# Nanobody design against a Spirosoma telluris protein

The starting design was a 120-residue nanobody (VHH) modelled against a gliding motility-associated C-terminal domain-containing protein from Spirosoma telluris, or possibly one domain of it. All structures and effects described here were computed, with each effect taken from an assessment of the predicted interface rather than a measurement.

Target: MLNLCEPRVNVPDAFTPNNDGVNDVLQIFTAYISDYEFRIYNRWGEVIFASDNPEQKWDGTYHGSTYPSMLYPYIITYKSESFPERSRVVKRGSVLLIR

Starting design: EVQLVESGGGLVQAGGSLRLSCAASGFTSDIYAETWYRQAPGKEREWVAAIFNNGKKFYADSVKGRFTISRDNSKNTVYLQMNSLKPEDTAVYYCNVFVIEEDEFFKDYWGQGTQVTVSS

The predicted pose of the binder on its target:
């Protein structure tokens, strides 16, 4: 029997905030998680997007300014909703913003 | 010591080809993606191409169909094959590696840059 309660977090490798209706925002796909935190940084280590809600999407802007086509590092931390005894997961990577 | 060394730049006629290399050494942390950027005189640095550790590749619209990024893991080297070069491709090309440290610090590593000049 497949256990559909396993925690899952999927961060797309890239998104294209060019207002064509396709991949215009960075959408994180999650299942069976709790205590979600997501941070995107610039190359100086400043937080340029922060969310504790997986439904909150990033449109590639910060304080009204657009960010250029680049790789942006991220950190996601979360716990398993179904297996609270498990340690907090730290997932690190980068996402490509394409304009 | 961490080093990124670009090579392969030069002067080429429009319509010609060049292959840039970025040799990486001395990294002790996981590399998440490797990228090429370029900067023309008087302009801001712009992204050109990326290759992710899962093998996915992405290109700026201005170079799609003409440039190909690839990796040779046996040599720790990333390549940018540039075909059908145009004068507007003239720039210094930089390779970049993003590394995430265990204490959540991020480090960029940039090469010194290699000049590409495309004459009309």
């Amino acid at each position: 029997m497949l256990n559909l309660c396993e925690p899952r977090v999927n961060v797309p490798d890239a998104f294209t905030p060019n207002n064509d209706g396709v991949n215009d925002v960075l959408q994180i796909f999650t299942a069976y998680i709790s205590d979600y935190e997501f941070r995107i940084y610039n190359r100086w280590g400043e937080v340029i997007f922060a969310s504790d809600n997986p439904e909150q999407k990033w449109d590639g802007t910060y304080h009204g300014s657009t960010y250029p086509s680049m790789l942006y590092p991220y950190i996601i931390t979360y716990k398993s909703e179904s297996f609270p005894e498990r340690s907090r997961v730290v997932k690190r990577g980068s996402v490509l913003l394409i304009r | 010591e961490v080093q990124l060394v670009e090579s392969g730049g030069g002067l080429v006629q429009a319509g010609g080809s060049l292959r840039l290399s970025c040799a990486a050494s001395g990294f002790t942390s996981d590399i998440y993606a490797e990228t090429w950027y370029r900067q023309a005189p008087g302009k801001e640095r712009e992204w050109v191409a990326a290759i992710f550790n899962n093998g996915k590749k992405f290109y700026a619209d201005s170079v799609k169909g003409r440039f190909t990024i690839s990796r040779d893991n046996s040599k720790n080297t990333v390549y940018l094959q540039m075909n059908s070069l145009k004068p507007e491709d003239t720039a210094v090309y930089y390779c970049n590696v993003f590394v995430i440290e265990e204490d959540e610090f991020f480090k960029d590593y940039w090469g010194q840059g290699t000049q590409v000049t495309v004459s009309s």

Residues are numbered sequentially along each chain, without an antibody numbering scheme.

The nanobody sat on a largely hydrophobic face of the target's strands. Its A33 and T35 in CDR1 touched target L71, while framework Y37 hydrogen-bonded to that residue's backbone and W47 lay against target S69, L96 and I98. In CDR2, F52 and F58 shared target L96, and N54 and K56 made polar contacts with D13 in a target loop. CDR3 stretched across target Y41, R43, P73, I75, R92 and G93.

Each mutant was made from, and compared with, the best design up to that point, called the parent sequence.

## 1. Mutant F52L, F98E, D108T

With F52L in CDR2 and F98E and D108T in CDR3, predicted affinity was much lower. The mutant had no reliable pose. In the parent sequence, F52 had covered target D13, L71 and L96, F98 had rested on target R43, L71 and P73, and D108 had grazed target R43. Shrinking one hydrophobic side chain and replacing another with an acid probably weakened the interface's center, though the effects could not be separated.

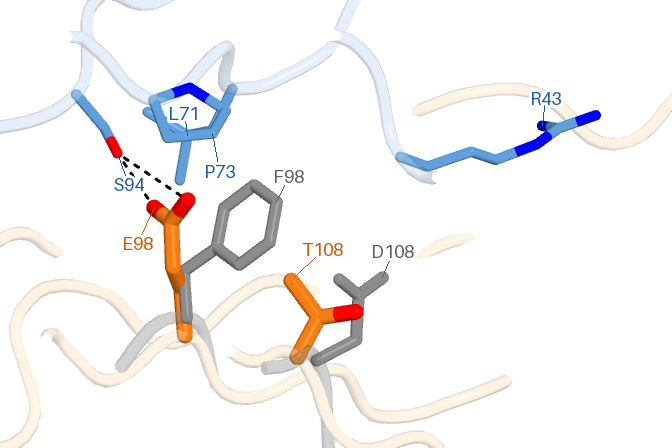
F98E and D108T beside target R43, L71, P73 and S94, with old side chains in gray, new ones in orange and target residues in blue. These views use one predicted model apiece and draw its polar contacts as dashes; the text counts only contacts that most of the models share.

## 2. Mutant F52E, N54A, F106M

Combining F52E and N54A in CDR2 with F106M in CDR3 was computed to be highly unfavorable. No placement on the target was convincing. Glutamate at 52 would bring a negative charge next to target D13, and alanine could not make N54's hydrogen bond to that aspartate. Methionine also replaced the ring that had lain on target Y41, P73 and I75. Any of these could have contributed.

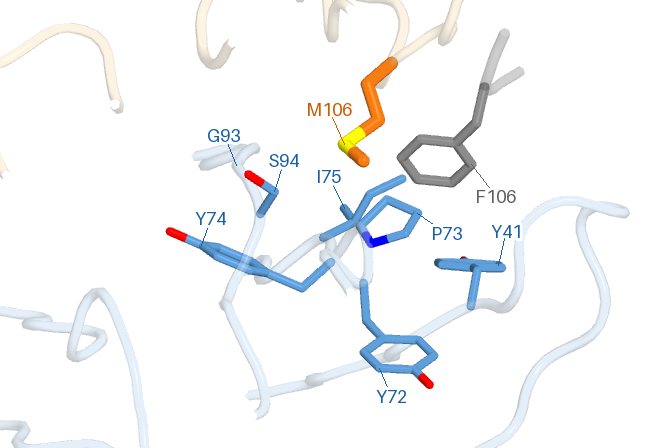
F106M near target Y41, P73 and I75, with the mutant laid onto the earlier design's pose.

## 3. Mutant A50Y

The single CDR2 change A50Y was expected to reduce affinity sharply. A50 had only brushed target L96, and with tyrosine the nanobody could not be placed with confidence. The likely reason is crowding: a residue can make little contact and still sit where there is no room for a ring.

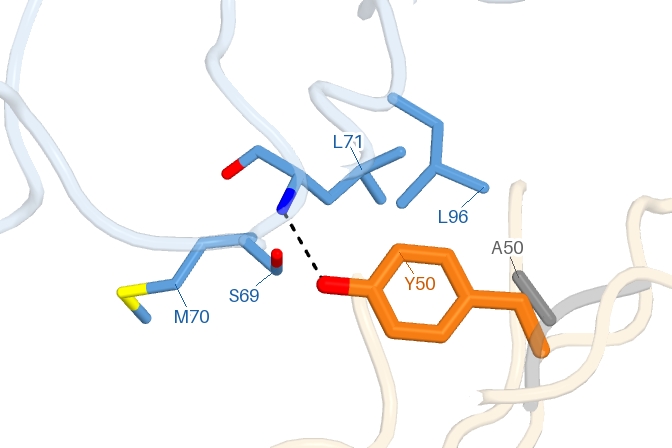
A50Y beside target S69, M70, L71 and L96.

## 4. Mutant A50I, N54K, I100W

Predicted binding was reduced by A50I and N54K in CDR2 together with I100W in CDR3. I50 reached target L71, and W100 added target P73 and Y74 to the old contacts with R92 and G93. However, K54 made no lasting contact in place of the hydrogen bond to target D13. The nanobody's A33 and T35 also lost target L71, and its F52 lost target L96. The larger side chains may have gained contacts by displacing their neighbors, which would fit crowding at position 50.

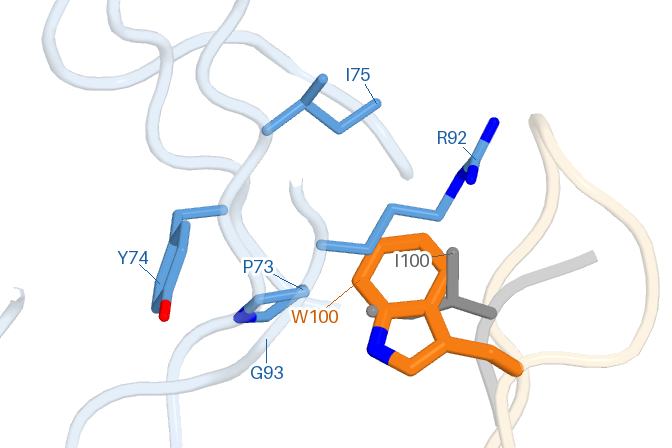
I100W beside target P73, Y74, I75, R92 and G93.

## 5. Mutant Y32A, T35D, F98W

Y32A and T35D in CDR1, with F98W in CDR3, were computed to be unfavorable. The pose was uncertain, so only the old contacts offered clues. Y32 had touched target G93, and both T35 and F98 had touched target L71. Aspartate would be costly to bury against that leucine, and tryptophan may have been too bulky.

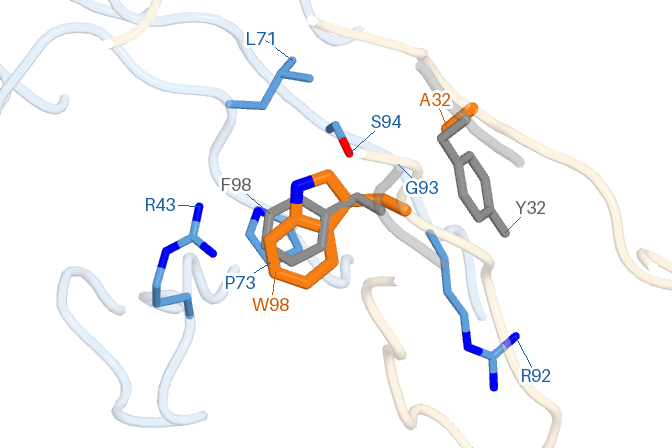
F98W and Y32A near target R43, L71, P73, R92 and G93.

## 6. Mutant F98Y, E102A, E104Q

Three CDR3 changes, F98Y, E102A and E104Q, gave a lower predicted affinity. Y98 stayed on target L71 and P73 and gained a hydrogen bond to the L71 backbone, but lost target R43. A102 dropped a marginal contact with target R92, while Q104 still touched target I75. The new hydrogen bond did not bring a net gain, perhaps because of the cost of burying a hydroxyl or the removal of two acids near target R92.

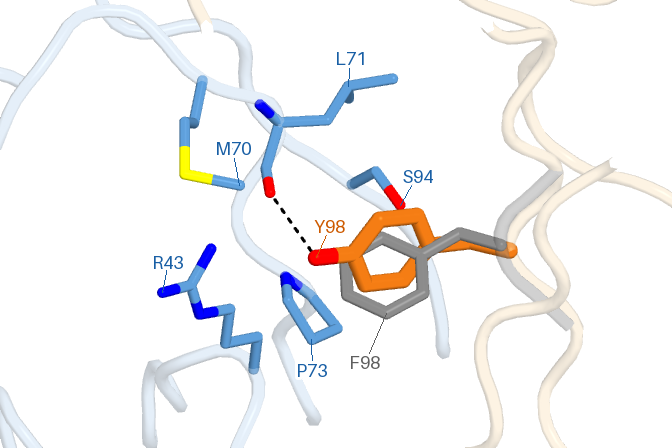
F98Y beside target R43, M70, L71, P73 and S94.

## 7. Mutant Y32F, N54L, D108E

Predicted binding was essentially unchanged by Y32F, N54L and D108E, one in each CDR, and the parent sequence was retained. F32 touched target R92 as well as G93, and E108 grazed target R43 and M70. Leucine at 54 gave up the hydrogen bond to target D13, and the nanobody's K56 lost its salt bridge there too. Either these polar contacts were dispensable or gains elsewhere offset them.

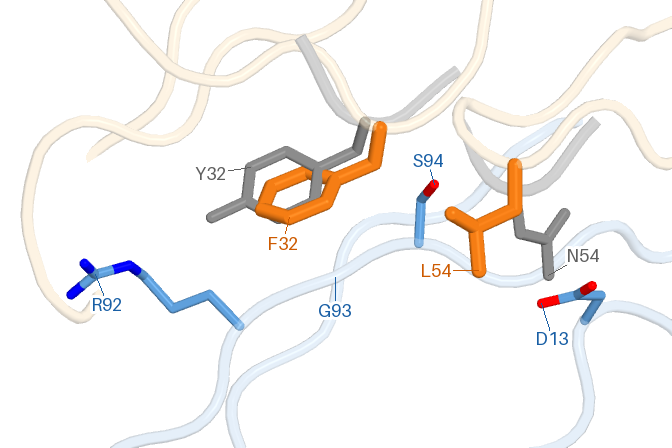
Y32F and N54L with target D13, R92, G93 and S94.

## 8. Mutant Y32L, T35E, F52W

Affinity was expected to fall steeply with Y32L and T35E in CDR1 and F52W in CDR2. No dependable pose emerged. Leucine replaced the ring on target G93, position 35 again received an acid next to target L71, and tryptophan enlarged the side chain lying against target D13, L71 and L96. Buried charge and crowding were both plausible causes.

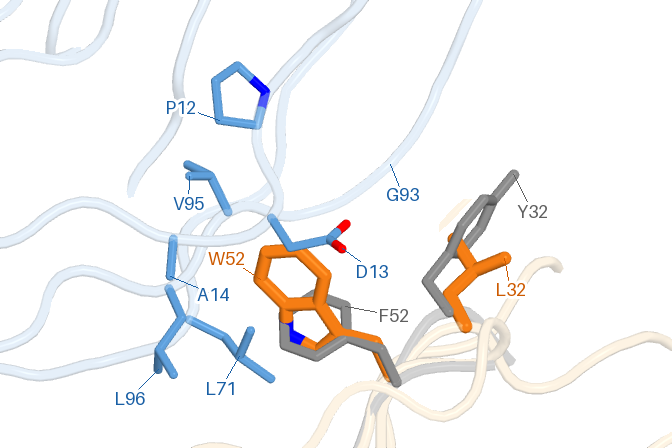
F52W and Y32L near target D13, L71, G93 and L96, with the mutant laid onto the earlier design's pose.

## 9. Mutant F58L

On its own, F58L in CDR2 made predicted affinity far lower. F58 had spanned target D13, A14, L96 and I98, and the mutant had no well-defined pose. Since leucine is also hydrophobic, the loss suggested that this patch needs the reach and flat face of an aromatic ring.

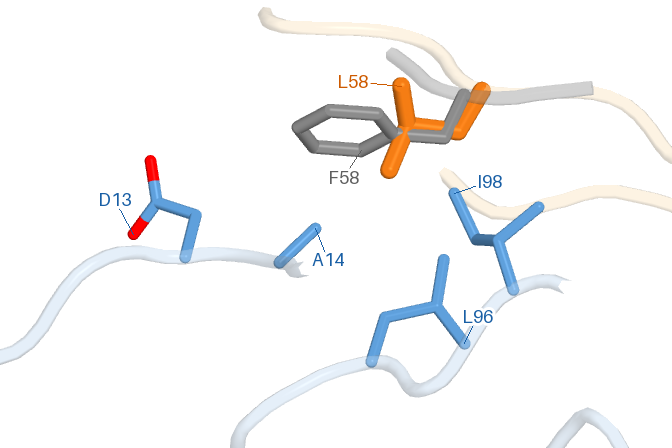
F58L beside target D13, A14, L96 and I98.

## 10. Mutant F106Y

F106Y in CDR3 left predicted binding about the same and was not kept. The tyrosine stayed on target P73 but no longer lay against Y41 or I75, and the nanobody's A33 lost target L71. The contacts did not explain why these losses cost so little.

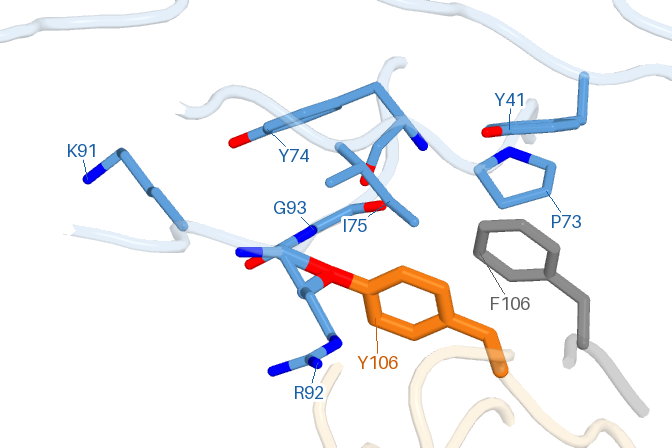
F106Y near target Y41, P73, I75 and R92.

## 11. Mutant N54H

The CDR2 change N54H was expected to enhance affinity, and this mutant became the parent sequence. Histidine kept the hydrogen bond to target D13. Elsewhere on the nanobody, F106 gained target Y74 and R92, while K56 lost its salt bridge to target D13 and I100 lost target G93. The gain belonged to this one change, although its mechanism was unclear. An imidazole may present its hydrogen-bond donor to the aspartate better than an amide does.

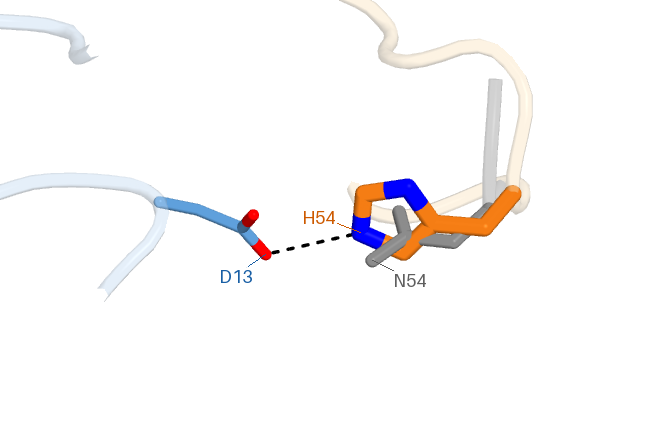
N54H beside target D13.

## 12. Mutant F52D, F98P, E102D

F52D in CDR2, with F98P and E102D in CDR3, greatly reduced predicted binding. The nanobody had no trustworthy pose. In the new parent sequence, F52 had covered target D13, L71 and L96, F98 had touched target P73 and S94, and E102 had made a backbone hydrogen bond with target R92. Aspartate at 52 could repel target D13 and leave the leucines uncovered, while proline could distort the base of CDR3.

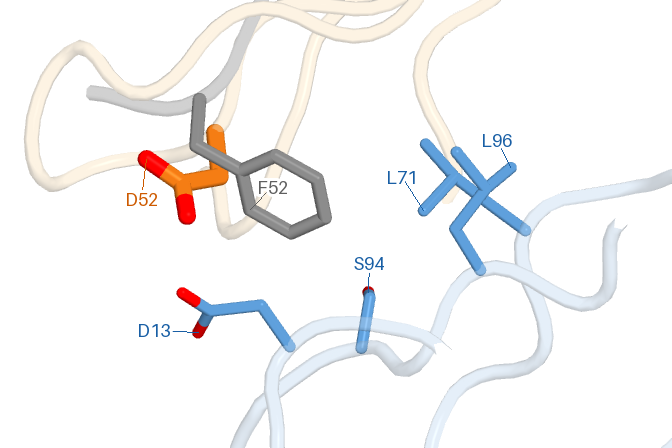
F52D beside target D13, L71, S94 and L96.

## 13. Mutant I100V, E101Y, E102P

The adjacent CDR3 changes I100V, E101Y and E102P had no clear effect on predicted affinity and were not carried forward. V100 still lay against target R92, but Y101 and P102 merely grazed it where the glutamates had made backbone hydrogen bonds. The nanobody's E104 lost target I75, and F106 lost target Y74 and R92. This tolerance suggested that the tip of CDR3 contributed relatively little.

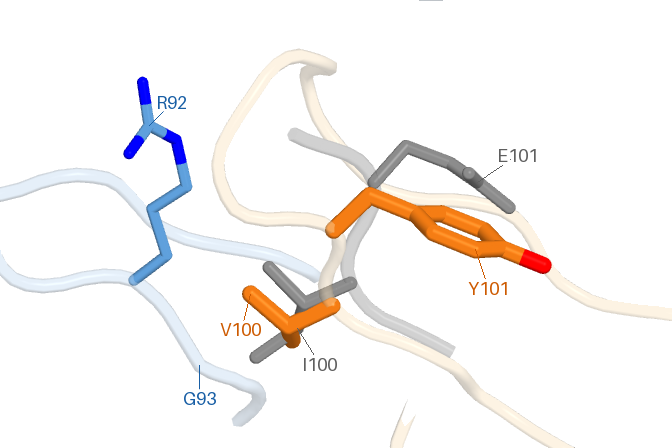
I100V and E101Y beside target R92 and G93.

## 14. Mutant I31S, F58Y, F98L

I31S in CDR1, F58Y in CDR2 and F98L in CDR3 were together computed to be favorable, and all three entered the parent sequence. Position 31 had no persistent contact before or after. Y58 preserved the ring's packing on target D13, A14, L96 and I98 and added a hydrogen bond to D13. L98 kept target P73 and exchanged S94 for R43.

Nearby, the nanobody's N96 gained a hydrogen bond to target R43, and I100 regained target G93. F106 picked up target R43 while leaving Y74 and I75, and Y32 lost target S94. Both the added hydroxyl at 58 and a closer fit around target R43 could account for the gain, but neither was tested alone.

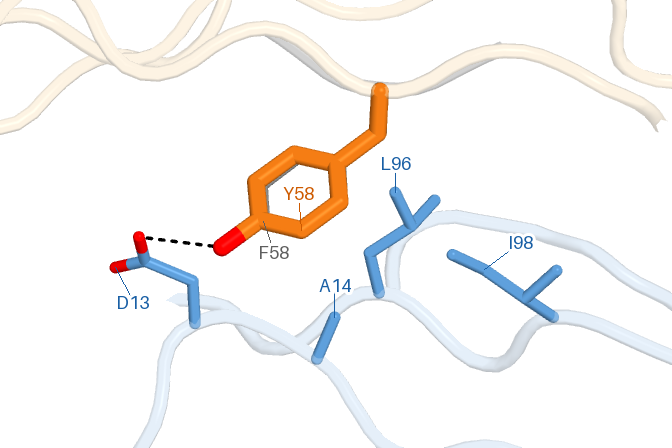
F58Y beside target D13, A14, L96 and I98.

## 15. Mutant A33P, K56R, E104G

Predicted affinity was higher with A33P in CDR1, K56R in CDR2 and E104G in CDR3, so the parent sequence took on all three. P33 kept alanine's contact with target L71 and may have stiffened the loop. R56 formed a salt bridge with target D13, which the lysine had by then only skimmed. G104 lightly touched target I75 and R92 where glutamate had held no regular contact, and F106 lost target R43. Arginine's broad guanidinium group suits a carboxylate, making the salt bridge a plausible but unproven source of the gain.

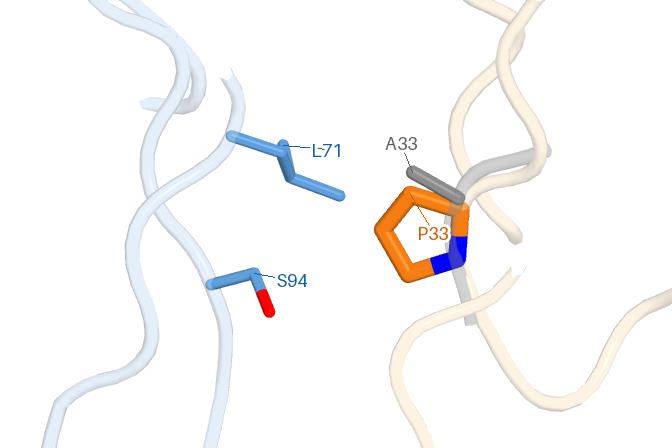
A33P beside target L71 and S94.

## 16. Mutant R56K, N96I, L98S

Reverting CDR2 with R56K while adding N96I and L98S in CDR3 was computed to be strongly unfavorable. K56 again only skimmed target D13, I96 lost the hydrogen bond to target R43, and S98 gave up target R43 and P73 for a faint contact with S94. The nanobody's F52 also lost target L71. New contacts from Y32 to target R92 and G93, and from P33 to target S94, evidently did not compensate for weakening several sites at once.

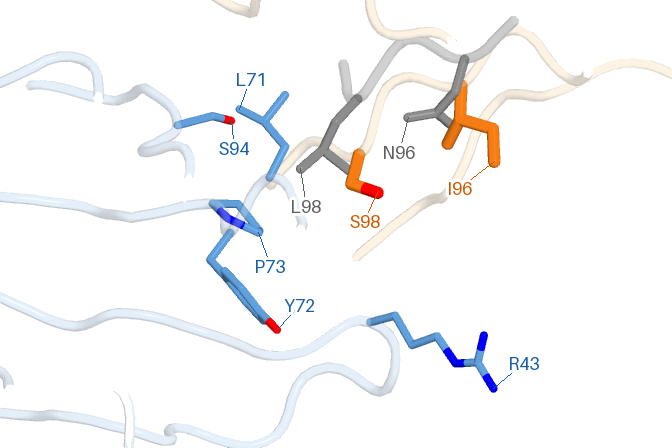
L98S and N96I near target R43, L71, P73 and S94.

## The resulting design

Mutant 15 was the best design overall, carrying I31S, A33P, N54H, K56R, F58Y, F98L and E104G. Its predicted affinity was far higher than that of the starting design, and its interface was modelled with confidence.

Final sequence: EVQLVESGGGLVQAGGSLRLSCAASGFTSDSYPETWYRQAPGKEREWVAAIFNHGRKYYADSVKGRFTISRDNSKNTVYLQMNSLKPEDTAVYYCNVLVIEEDGFFKDYWGQGTQVTVSS

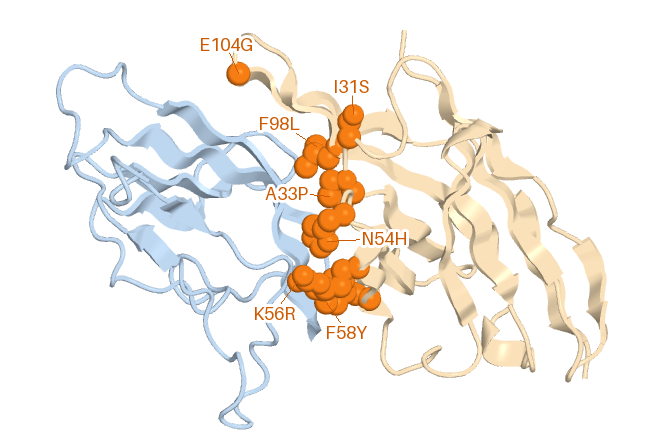
The final complex, with the target in pale blue, the nanobody in pale orange and side chains that differ from the start as orange spheres.

## What the predictions favor on this target

The predictions favor close, uncharged packing over target L71, L96 and I98. The nanobody supplied this with P33, T35 and F52, supported by framework Y37 and W47, which were never varied. Position 58 appears to need an aromatic ring, and position 50 a small side chain. Every mutant that replaced F52 or put an acid at 35 had lower predicted affinity, though each carried other changes.

Around that core, the predictions favor polar partners for two charged target residues. Target D13 was met by the nanobody's H54, R56 and Y58. Target R43 received hydrogen bonds from Y37 and N96 and a salt bridge from D108. Beside it, the nanobody's L98 and F106 covered target P73, and a medium-sized hydrophobic side chain at 98 seems the best choice. Positions 100 to 102, near target R92, appear more tolerant.

The predictions argue against adding bulk at 50, losing the ring at 58, placing acids against the target's leucines, or stripping away the partners of target D13 and R43 together.